# Fitting a minibinder to the mixed surface of MoaE

How does a small helical protein cover a surface where aromatic rings, charged side chains and exposed backbone lie together? The rings call for close nonpolar packing, while polar groups need new partners for any water they lose. The target is molybdenum cofactor biosynthesis protein MoaE from Actinomycetota. All structures and outcomes here are computed, and none is measured.

Target: MVDSPPLLDPPSRDQWLGCVDGPLDPGAASAWAVQPHCGAVVTFTGTARDHADDRSGVHLLEYEAYEEHVLPVLARVADHLRQRHPDLGRVVLWHRTGALRVTDVAVVVAVSTPHRDAAFEAARWAIDEVKATAPIWKREHFEGGTEWGRSDLRHGHGSTGPLDTPEPGHERAAEAATR

Starting minibinder: GKPFDVEEALQTIYALKAKGLSDEEKALALLLKFRDYDLTEMDREFIHRLVRNNLPSITNKTFERLAKEAQ

The two are predicted to dock like this:
């Protein structure tokens, strides 16, 4: 019997979407994603770091959300993921909102597929797409002040973490050859 | 003005990413698309985040300049 964290809506048969002001449990996501015909589950967990844009001393993050649009956008990501991976088993897309302390879990992606290569590709694509499209953004609190978006990905490609890169799994070698 | 639609904004940025335009051209095209829409503060922030998260060479300064150009 799947035991969902507090405040999360119940899952559908094959997807579990959530945006909550409360702790996320990556282990529950991994367990729920298991399917008999899938030999692989990949789970990505995004956690709050103590650094942003060369500034150390980050001790609190706040995620703000355009709340009425978060779940519809996550559903869009799940739909596109399933179009890309017709053999996808289950998908979990959870994002936390509100105040997080360093090391708290901010986002969970879990996917299951028959074989591991697709699971890694699907998970990577899903988190990149969530970061690209979900109406959720963060504010980092430093000793001495608070700056909205300064430590966010506003300084361009790859400045704050691995999930800040543009669609790395789609056409990485063709990035310069989009022409 | 027209009412803002998050799905339309997502479809627009997705279509622009497939084109052989520079990031600045894509960002300006997105901003021009929504120039005549009734945008709330949250809508404007969402558009800003779409640009920054999908068009990696666009900085906050560049976005502000392009937003003024689109007005």
């Amino acid at each position: 019997m799947v035991d969902s964290p507090p405040l999360l809506d119940p899952p559908s048969r094959d997807q579990w979407l959530g945006c909550v002001d409360g702790p996320l449990d990556p282990g529950a996501a991994s367990a729920w994603a298991v399917q008999p015909h899938c030999g692989a589950v990949v789970t990505f967990t995004g956690t709050a770091r103590d650094h942003a844009d060369d500034r150390s001393g980050v001790h609190l993050l706040e995620y703000e959300a355009y709340e009425e649009h978060v779940l519809p956008v996550l559903a869009r990501v799940a739909d596109h993921l399933r179009q890309r991976h017709p053999d996808l088993g289950r998908v979990v897309l959870w994002h936390r909102t509100g105040a997080l302390r360093v090391t708290d879990v901010a986002v969970v992606v879990a996917v299951s597929t028959p074989h591991r290569d697709a699971a890694f590709e699907a998970a990577r694509w899903a988190i990149d797409e969530v970061k690209a499209t979900a109406p959720i953004w963060k504010r980092e609190h430093f000793e001495g002040g608070t700056e909205w978006g300064r430590s966010d990905l506003r300084h361009g490609h790859g400045s704050t973490g691995p999930l800040d890169t543009p669609e790395p799994g789609h056409e990485r070698a063709a990035e310069a050859a989009t022409r | 003005g027209k009412p803002f639609d998050v799905e339309e904004a997502l479809q627009t940025i997705y279509a622009l990413k497939a084109k052989g335009l520079s990031d600045e051209e894509k960002a300006l095209a997105l901003l021009l698309k929504f120039r005549d829409y009734d945008l709330t503060e949250m809508d404007r922030e969402f558009i800003h985040r779409l640009v920054r998260n999908n068009l990696p060479s666009i900085t906050n300064k560049t976005f502000e300049r392009l937003a003024k150009e689109a007005q």

Each round makes substitutions in the running best, initially this 71-residue starting design, and is judged against it. Substitutions always belong to the binder.

## Polar side chains on the binder's third helix

Q: D43 lies against target Y66 and hydrogen-bonds to it, while R52 has no lasting partner. What does D43V+R52D do?

A: It ranks far lower, and the model cannot place the binder reliably. Losing the hydrogen bond may contribute, but the charge reversal at 52 could matter too.

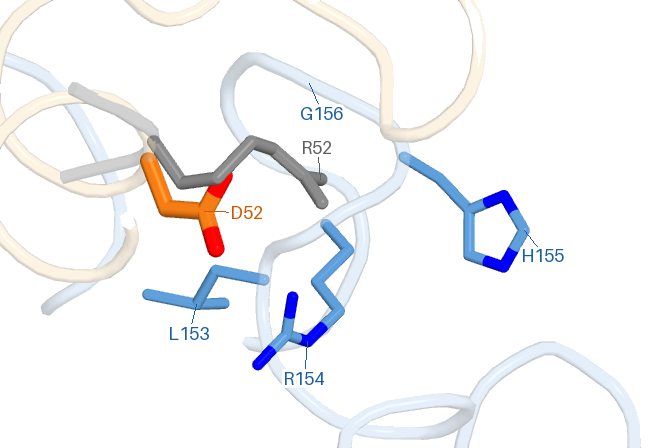
R52D overlaid on the earlier pose near target L153 and R154, with the old side chain gray, the new one orange and target residues blue. Dashes in these pictures mark polar contacts in a single prediction; a bond that most other predictions lack is treated as absent in the text.

Q: R49 rests on target W137 and forms a salt bridge with target D152, while loop residue P56 makes no regular contact. How does R49L+P56R fare?

A: The pair underperforms in silico, leaving the binding mode uncertain. Leucine may lack the reach needed at 49, though replacing a rigid proline confounds that reading.

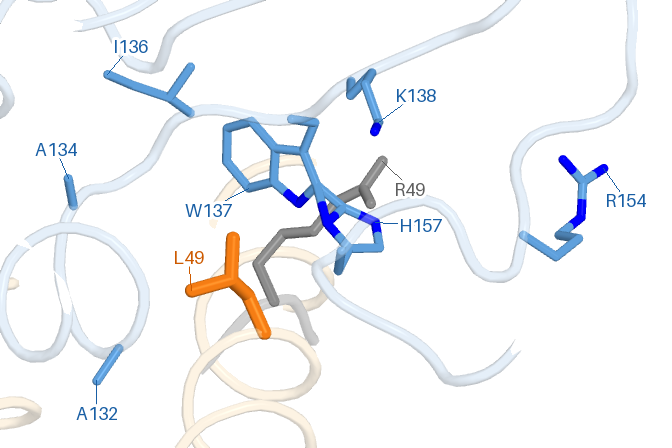
R49L near target A134, I136 and W137.

Q: N53 hydrogen-bonds to the backbone of target K131 and touches target A132. What follows from N53D?

A: A much weaker binder is expected, with no dependable placement. Aspartate keeps the shape but lacks the amide hydrogens, so it probably cannot satisfy a backbone carbonyl.

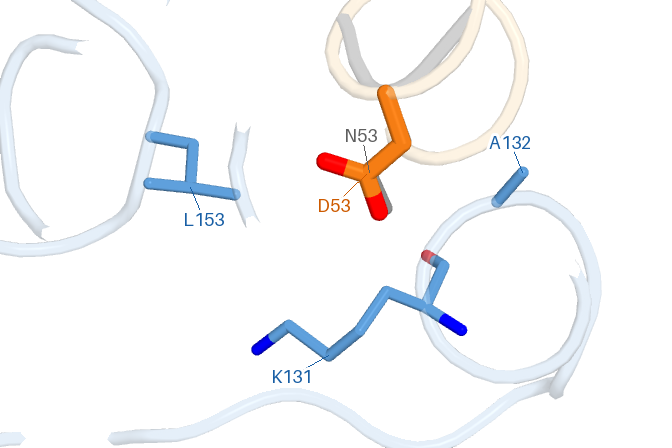
N53D overlaid on the earlier pose beside target K131 and A132.

## The binder's first helix and the target's helices

Q: L10 nestles against target V73, R76 and T133. What happens with L10V?

A: Binding becomes far less likely, by the model, and no clear arrangement emerges. Valine is probably too short to reach across this patch.

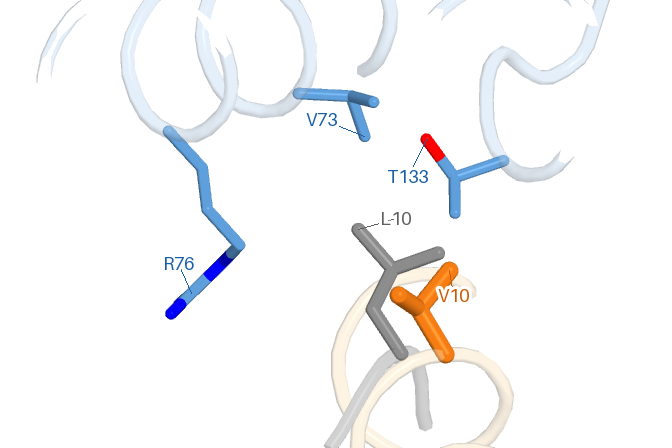
L10V facing target V73, R76 and T133.

Q: What about L10F+P56I, which changes the same leucine along with the noncontacting loop proline?

A: This variant ranks far lower and has no trustworthy pose. The ring may fit poorly or the loop may need its proline, and this round cannot separate the two.

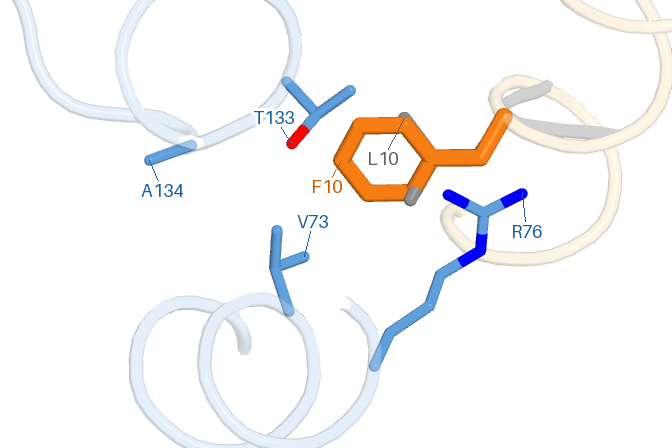
L10F overlaid on the earlier pose near target V73, R76 and T133.

## Around target Y66 and W137

Q: How does R49E, which reverses the charge beside target W137 and D152, compare?

A: It is predicted to be harmful, and the binder's position becomes uncertain. Glutamate likely repels D152 and offers less hydrocarbon to the tryptophan ring.

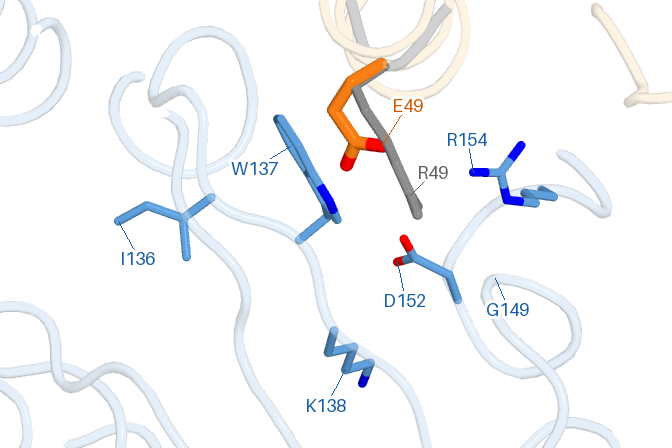
R49E overlaid on the earlier pose near target W137 and D152.

Q: M42, on the third helix, lies against target Y66 and W137. What does M42W do?

A: It underperforms heavily in silico, without a convincing docked structure. A bulky, rigid indole may crowd the two target rings.

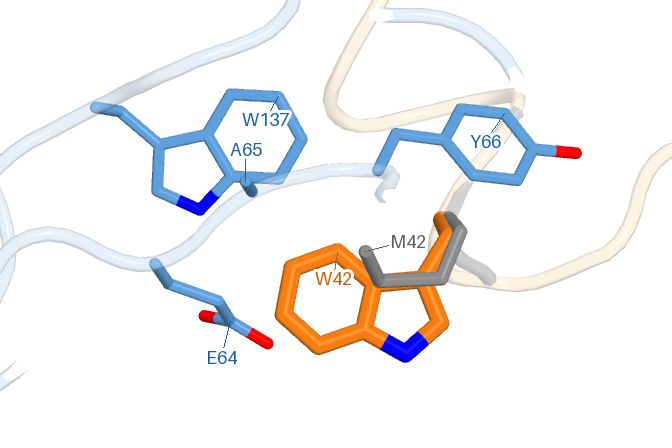
M42W overlaid on the earlier pose beside target Y66 and W137.

Q: And M42V, against those same rings?

A: Valine also ranks far lower, with no reliable placement. Since both larger and smaller side chains lose out, methionine's length and flexibility seem to matter.

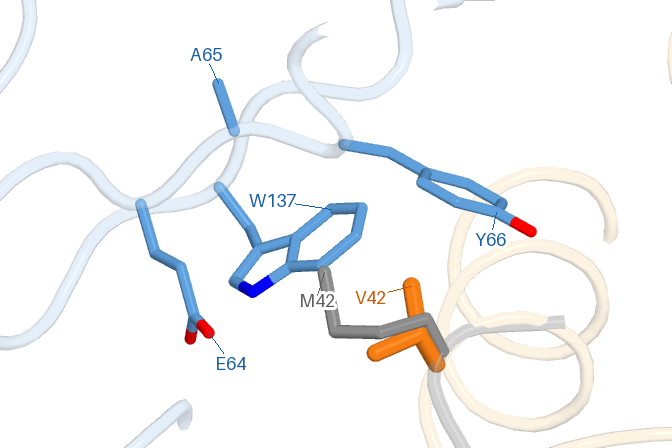
M42V overlaid on the earlier pose near target Y66 and W137.

Q: In the binder's loops, G20 has no stable contact and T40 only grazes target Y66. N60, on the fourth helix, touches target R154. How does G20D+T40W+N60Q fare?

A: It is expected to bind much more weakly, and its pose is unresolved. These sparse contacts do not explain why, though strain from replacing a loop glycine is possible.

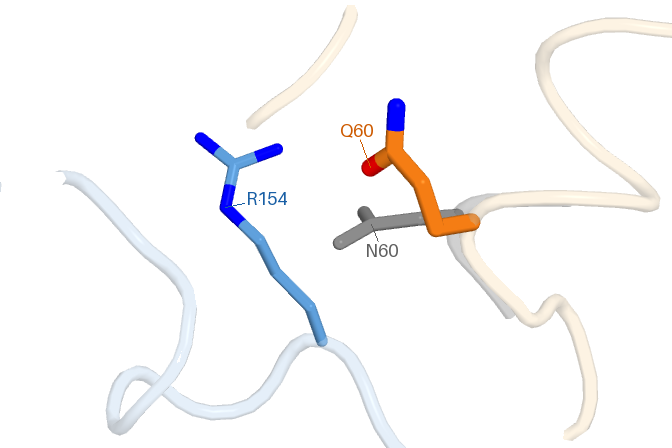
N60Q overlaid on the earlier pose beside target R154.

Q: On the third helix, E45 leans on target W137 and F46 on target P135. What comes of E45K+F46Y?

A: The pair ranks far higher and becomes the running best. In a shifted pose, K45 forms a salt bridge with target E64 and a backbone hydrogen bond with W137, while Y46 hydrogen-bonds to the backbone of target T133. Both keep their packing partners. Binder R49 gains a bond to the backbone of target I136, and binder N53 loses its packing against target A132. Adding polar partners while preserving packing probably explains the gain, though neither substitution is tested alone.

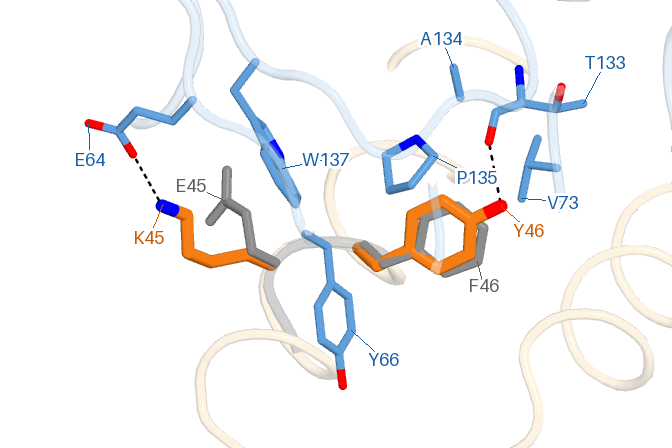
E45K+F46Y near target E64, T133, P135 and W137, with the old binder overlaid on the new pose.

Q: M42 still touches target Y66 and W137. What is the effect of M42Q?

A: The model makes binding less likely. The binder sits differently, and Q42 touches only Y66. Glutamine has similar length, but its polar tip presumably suits the rings less well.

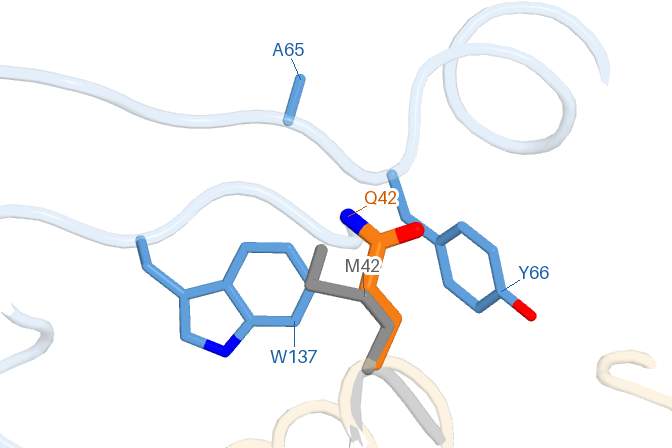
M42Q near target Y66 and W137, with the old binder overlaid on the new pose.

## Around the target helix bearing E129 and T133

Q: L10 now contacts target R76 and T133. How does L10Y compare?

A: It outperforms the running best in silico and is carried forward. Y10 spreads over target R76, V77, H80, E129 and T133 and hydrogen-bonds to E129. That bond, unavailable to phenylalanine, may help explain the result. As the binder shifts, its V6 meets target Y66, E7 meets target P72 and Q11 bonds to target H80, while its Y14 lets go of E129 and T133.

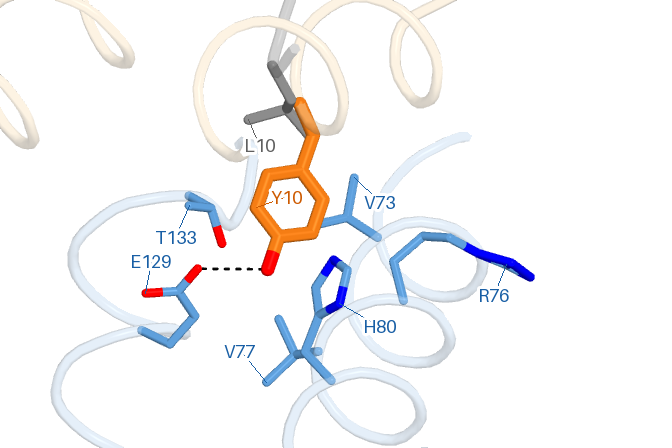
L10Y among target R76, V77, H80, E129 and T133.

Q: R52 lacks a regular partner, while N53 bonds to the backbone of target K131 and touches target A132. What does R52Q+N53W do?

A: It is predicted to be very harmful. The pose moves, Q52 stays unpartnered, and W53 touches A132 without the backbone bond. That loss echoes N53D and is a plausible cause, although R52Q may contribute.

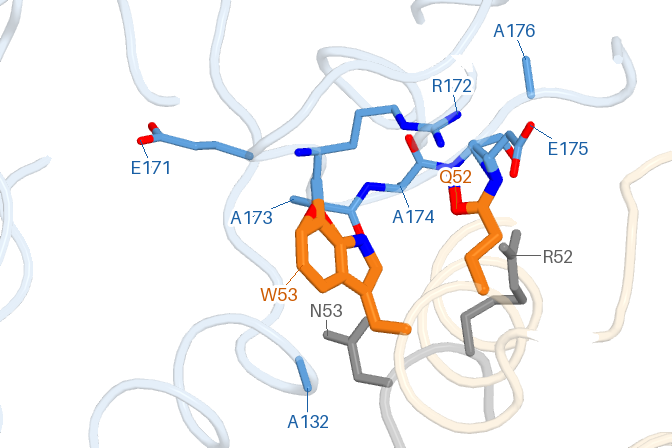
R52Q+N53W with target A132, E171 and R172.

Q: V6 touches target Y66 and H69, Y10 covers the patch around target R76 and E129, and K45 rests on target W137. How does V6S+Y10S+K45L fare?

A: It ranks far lower, with no credible binding mode. The serines likely strip packing from the first helix, but the lysine's removal could also count.

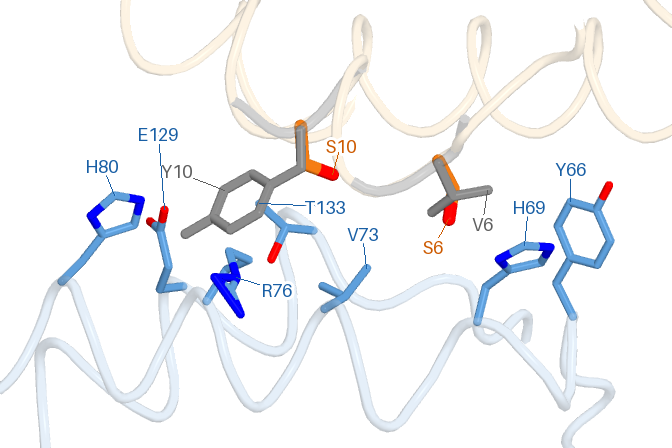
V6S+Y10S overlaid on the earlier pose near target Y66, H69, R76 and E129.

Q: What about V6Q alone, beside target Y66 and H69?

A: The expectation is a much weaker binder, whose position the model cannot settle. A compact nonpolar group seems to suit these rings better than a longer amide.

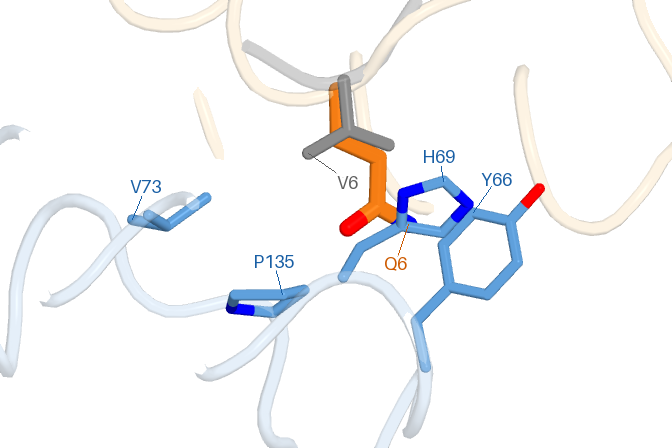
V6Q overlaid on the earlier pose beside target Y66 and H69.

## Across the binder's contact face

Q: R52 still has no persistent target contact. What happens with R52L?

A: It underperforms in silico. The binder adopts a different pose, and L52 finds no lasting partner either, so direct contacts do not explain the result.

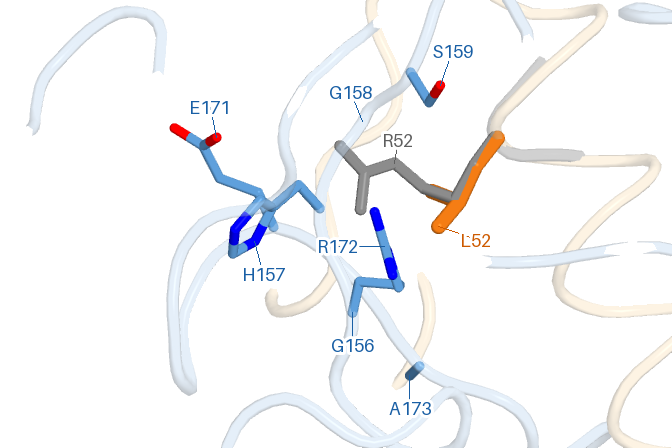
R52L near target H157 and E171, with the old binder overlaid on the new pose.

Q: Y10 covers its helical patch and bonds to target E129, while loop residue L21 has no regular contact. R49 bonds to the backbone of target K131, A134 and I136 and lies against A134 and W137. What does Y10I+L21I+R49M do?

A: It ranks higher, and all three substitutions are kept. I10 touches target V73, R76 and T133, M49 touches target T133 and W137, and I21 remains unpartnered. In the shifted pose, binder Y14 regains target E129 and binder M42 reaches target E64, while the contacts V6, E7 and Q11 gained with L10Y disappear. Nonpolar packing and the restored Y14 bond may outweigh the lost hydrogen bonds, but no single substitution can take credit.

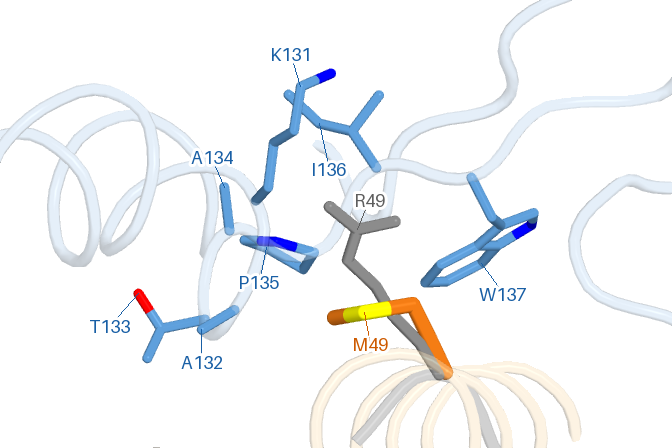
R49M near target T133 and W137, with the old binder overlaid on the new pose.

Q: I10 sits against target V73, R76 and T133, and K45 pairs with target E64 while touching target W137. The binder's own E64, on its fourth helix, touches target L163. How does I10W+K45Y+E64Y compare?

A: It is far less likely to bind, by the model. W10 adds target H80, Y45 touches target W137 and R150 without the salt bridge, and Y64 has no stable partner. The pose moves, bringing binder V6 onto target Y66 but ending the packing of Y46 against target T133 and N60 against L163. The missing charge pair and added bulk are both plausible causes.

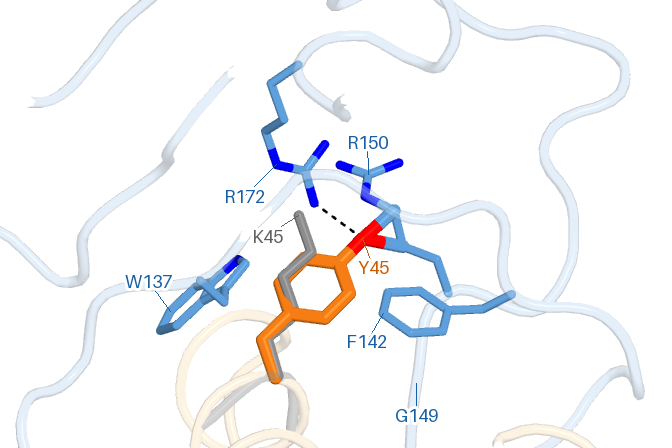
K45Y near target W137 and R150, with the old binder overlaid on the new pose.

## The whole interface

The best design overall carries L10I+L21I+E45K+F46Y+R49M. It ranks far higher than the start, and its interface is predicted with confidence.

Final design: GKPFDVEEAIQTIYALKAKGISDEEKALALLLKFRDYDLTEMDRKYIHMLVRNNLPSITNKTFERLAKEAQ

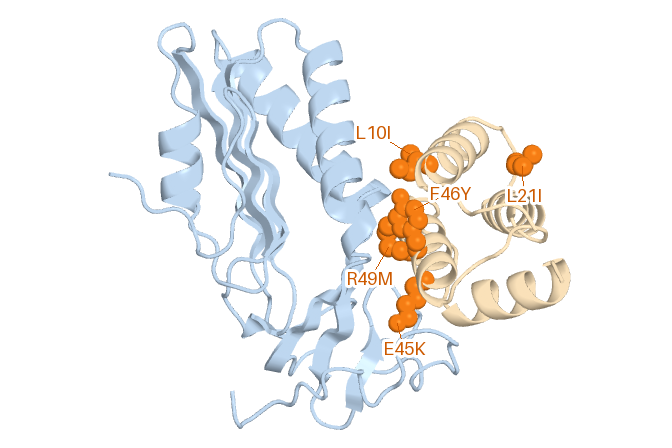
The final complex, with the target pale blue, the binder pale orange and side chains that differ from the start as orange spheres.

On the binder's first helix, the predictions favor compact, nonpolar valine at 6 against target H69. Position 10 needs enough reach to cover target R76 and T133, which isoleucine or tyrosine can supply. In the final model, E7 pairs with target R76 and Y14 bonds to target E129.

On the third helix, they favor flexible methionine at 42 against target Y66 and W137, and a long, unbranched side chain at 49. Lysine at 45 and tyrosine at 46 are favored as a pair, meeting target E64 and the T133 backbone. Asparagine suits 53, where it bonds to the target backbone, and D43 and R52 are best retained.

The predictions argue against polar replacements at 6 or 42, small side chains at 10, bulk or branching at 42, and negative charge at 49 or 53.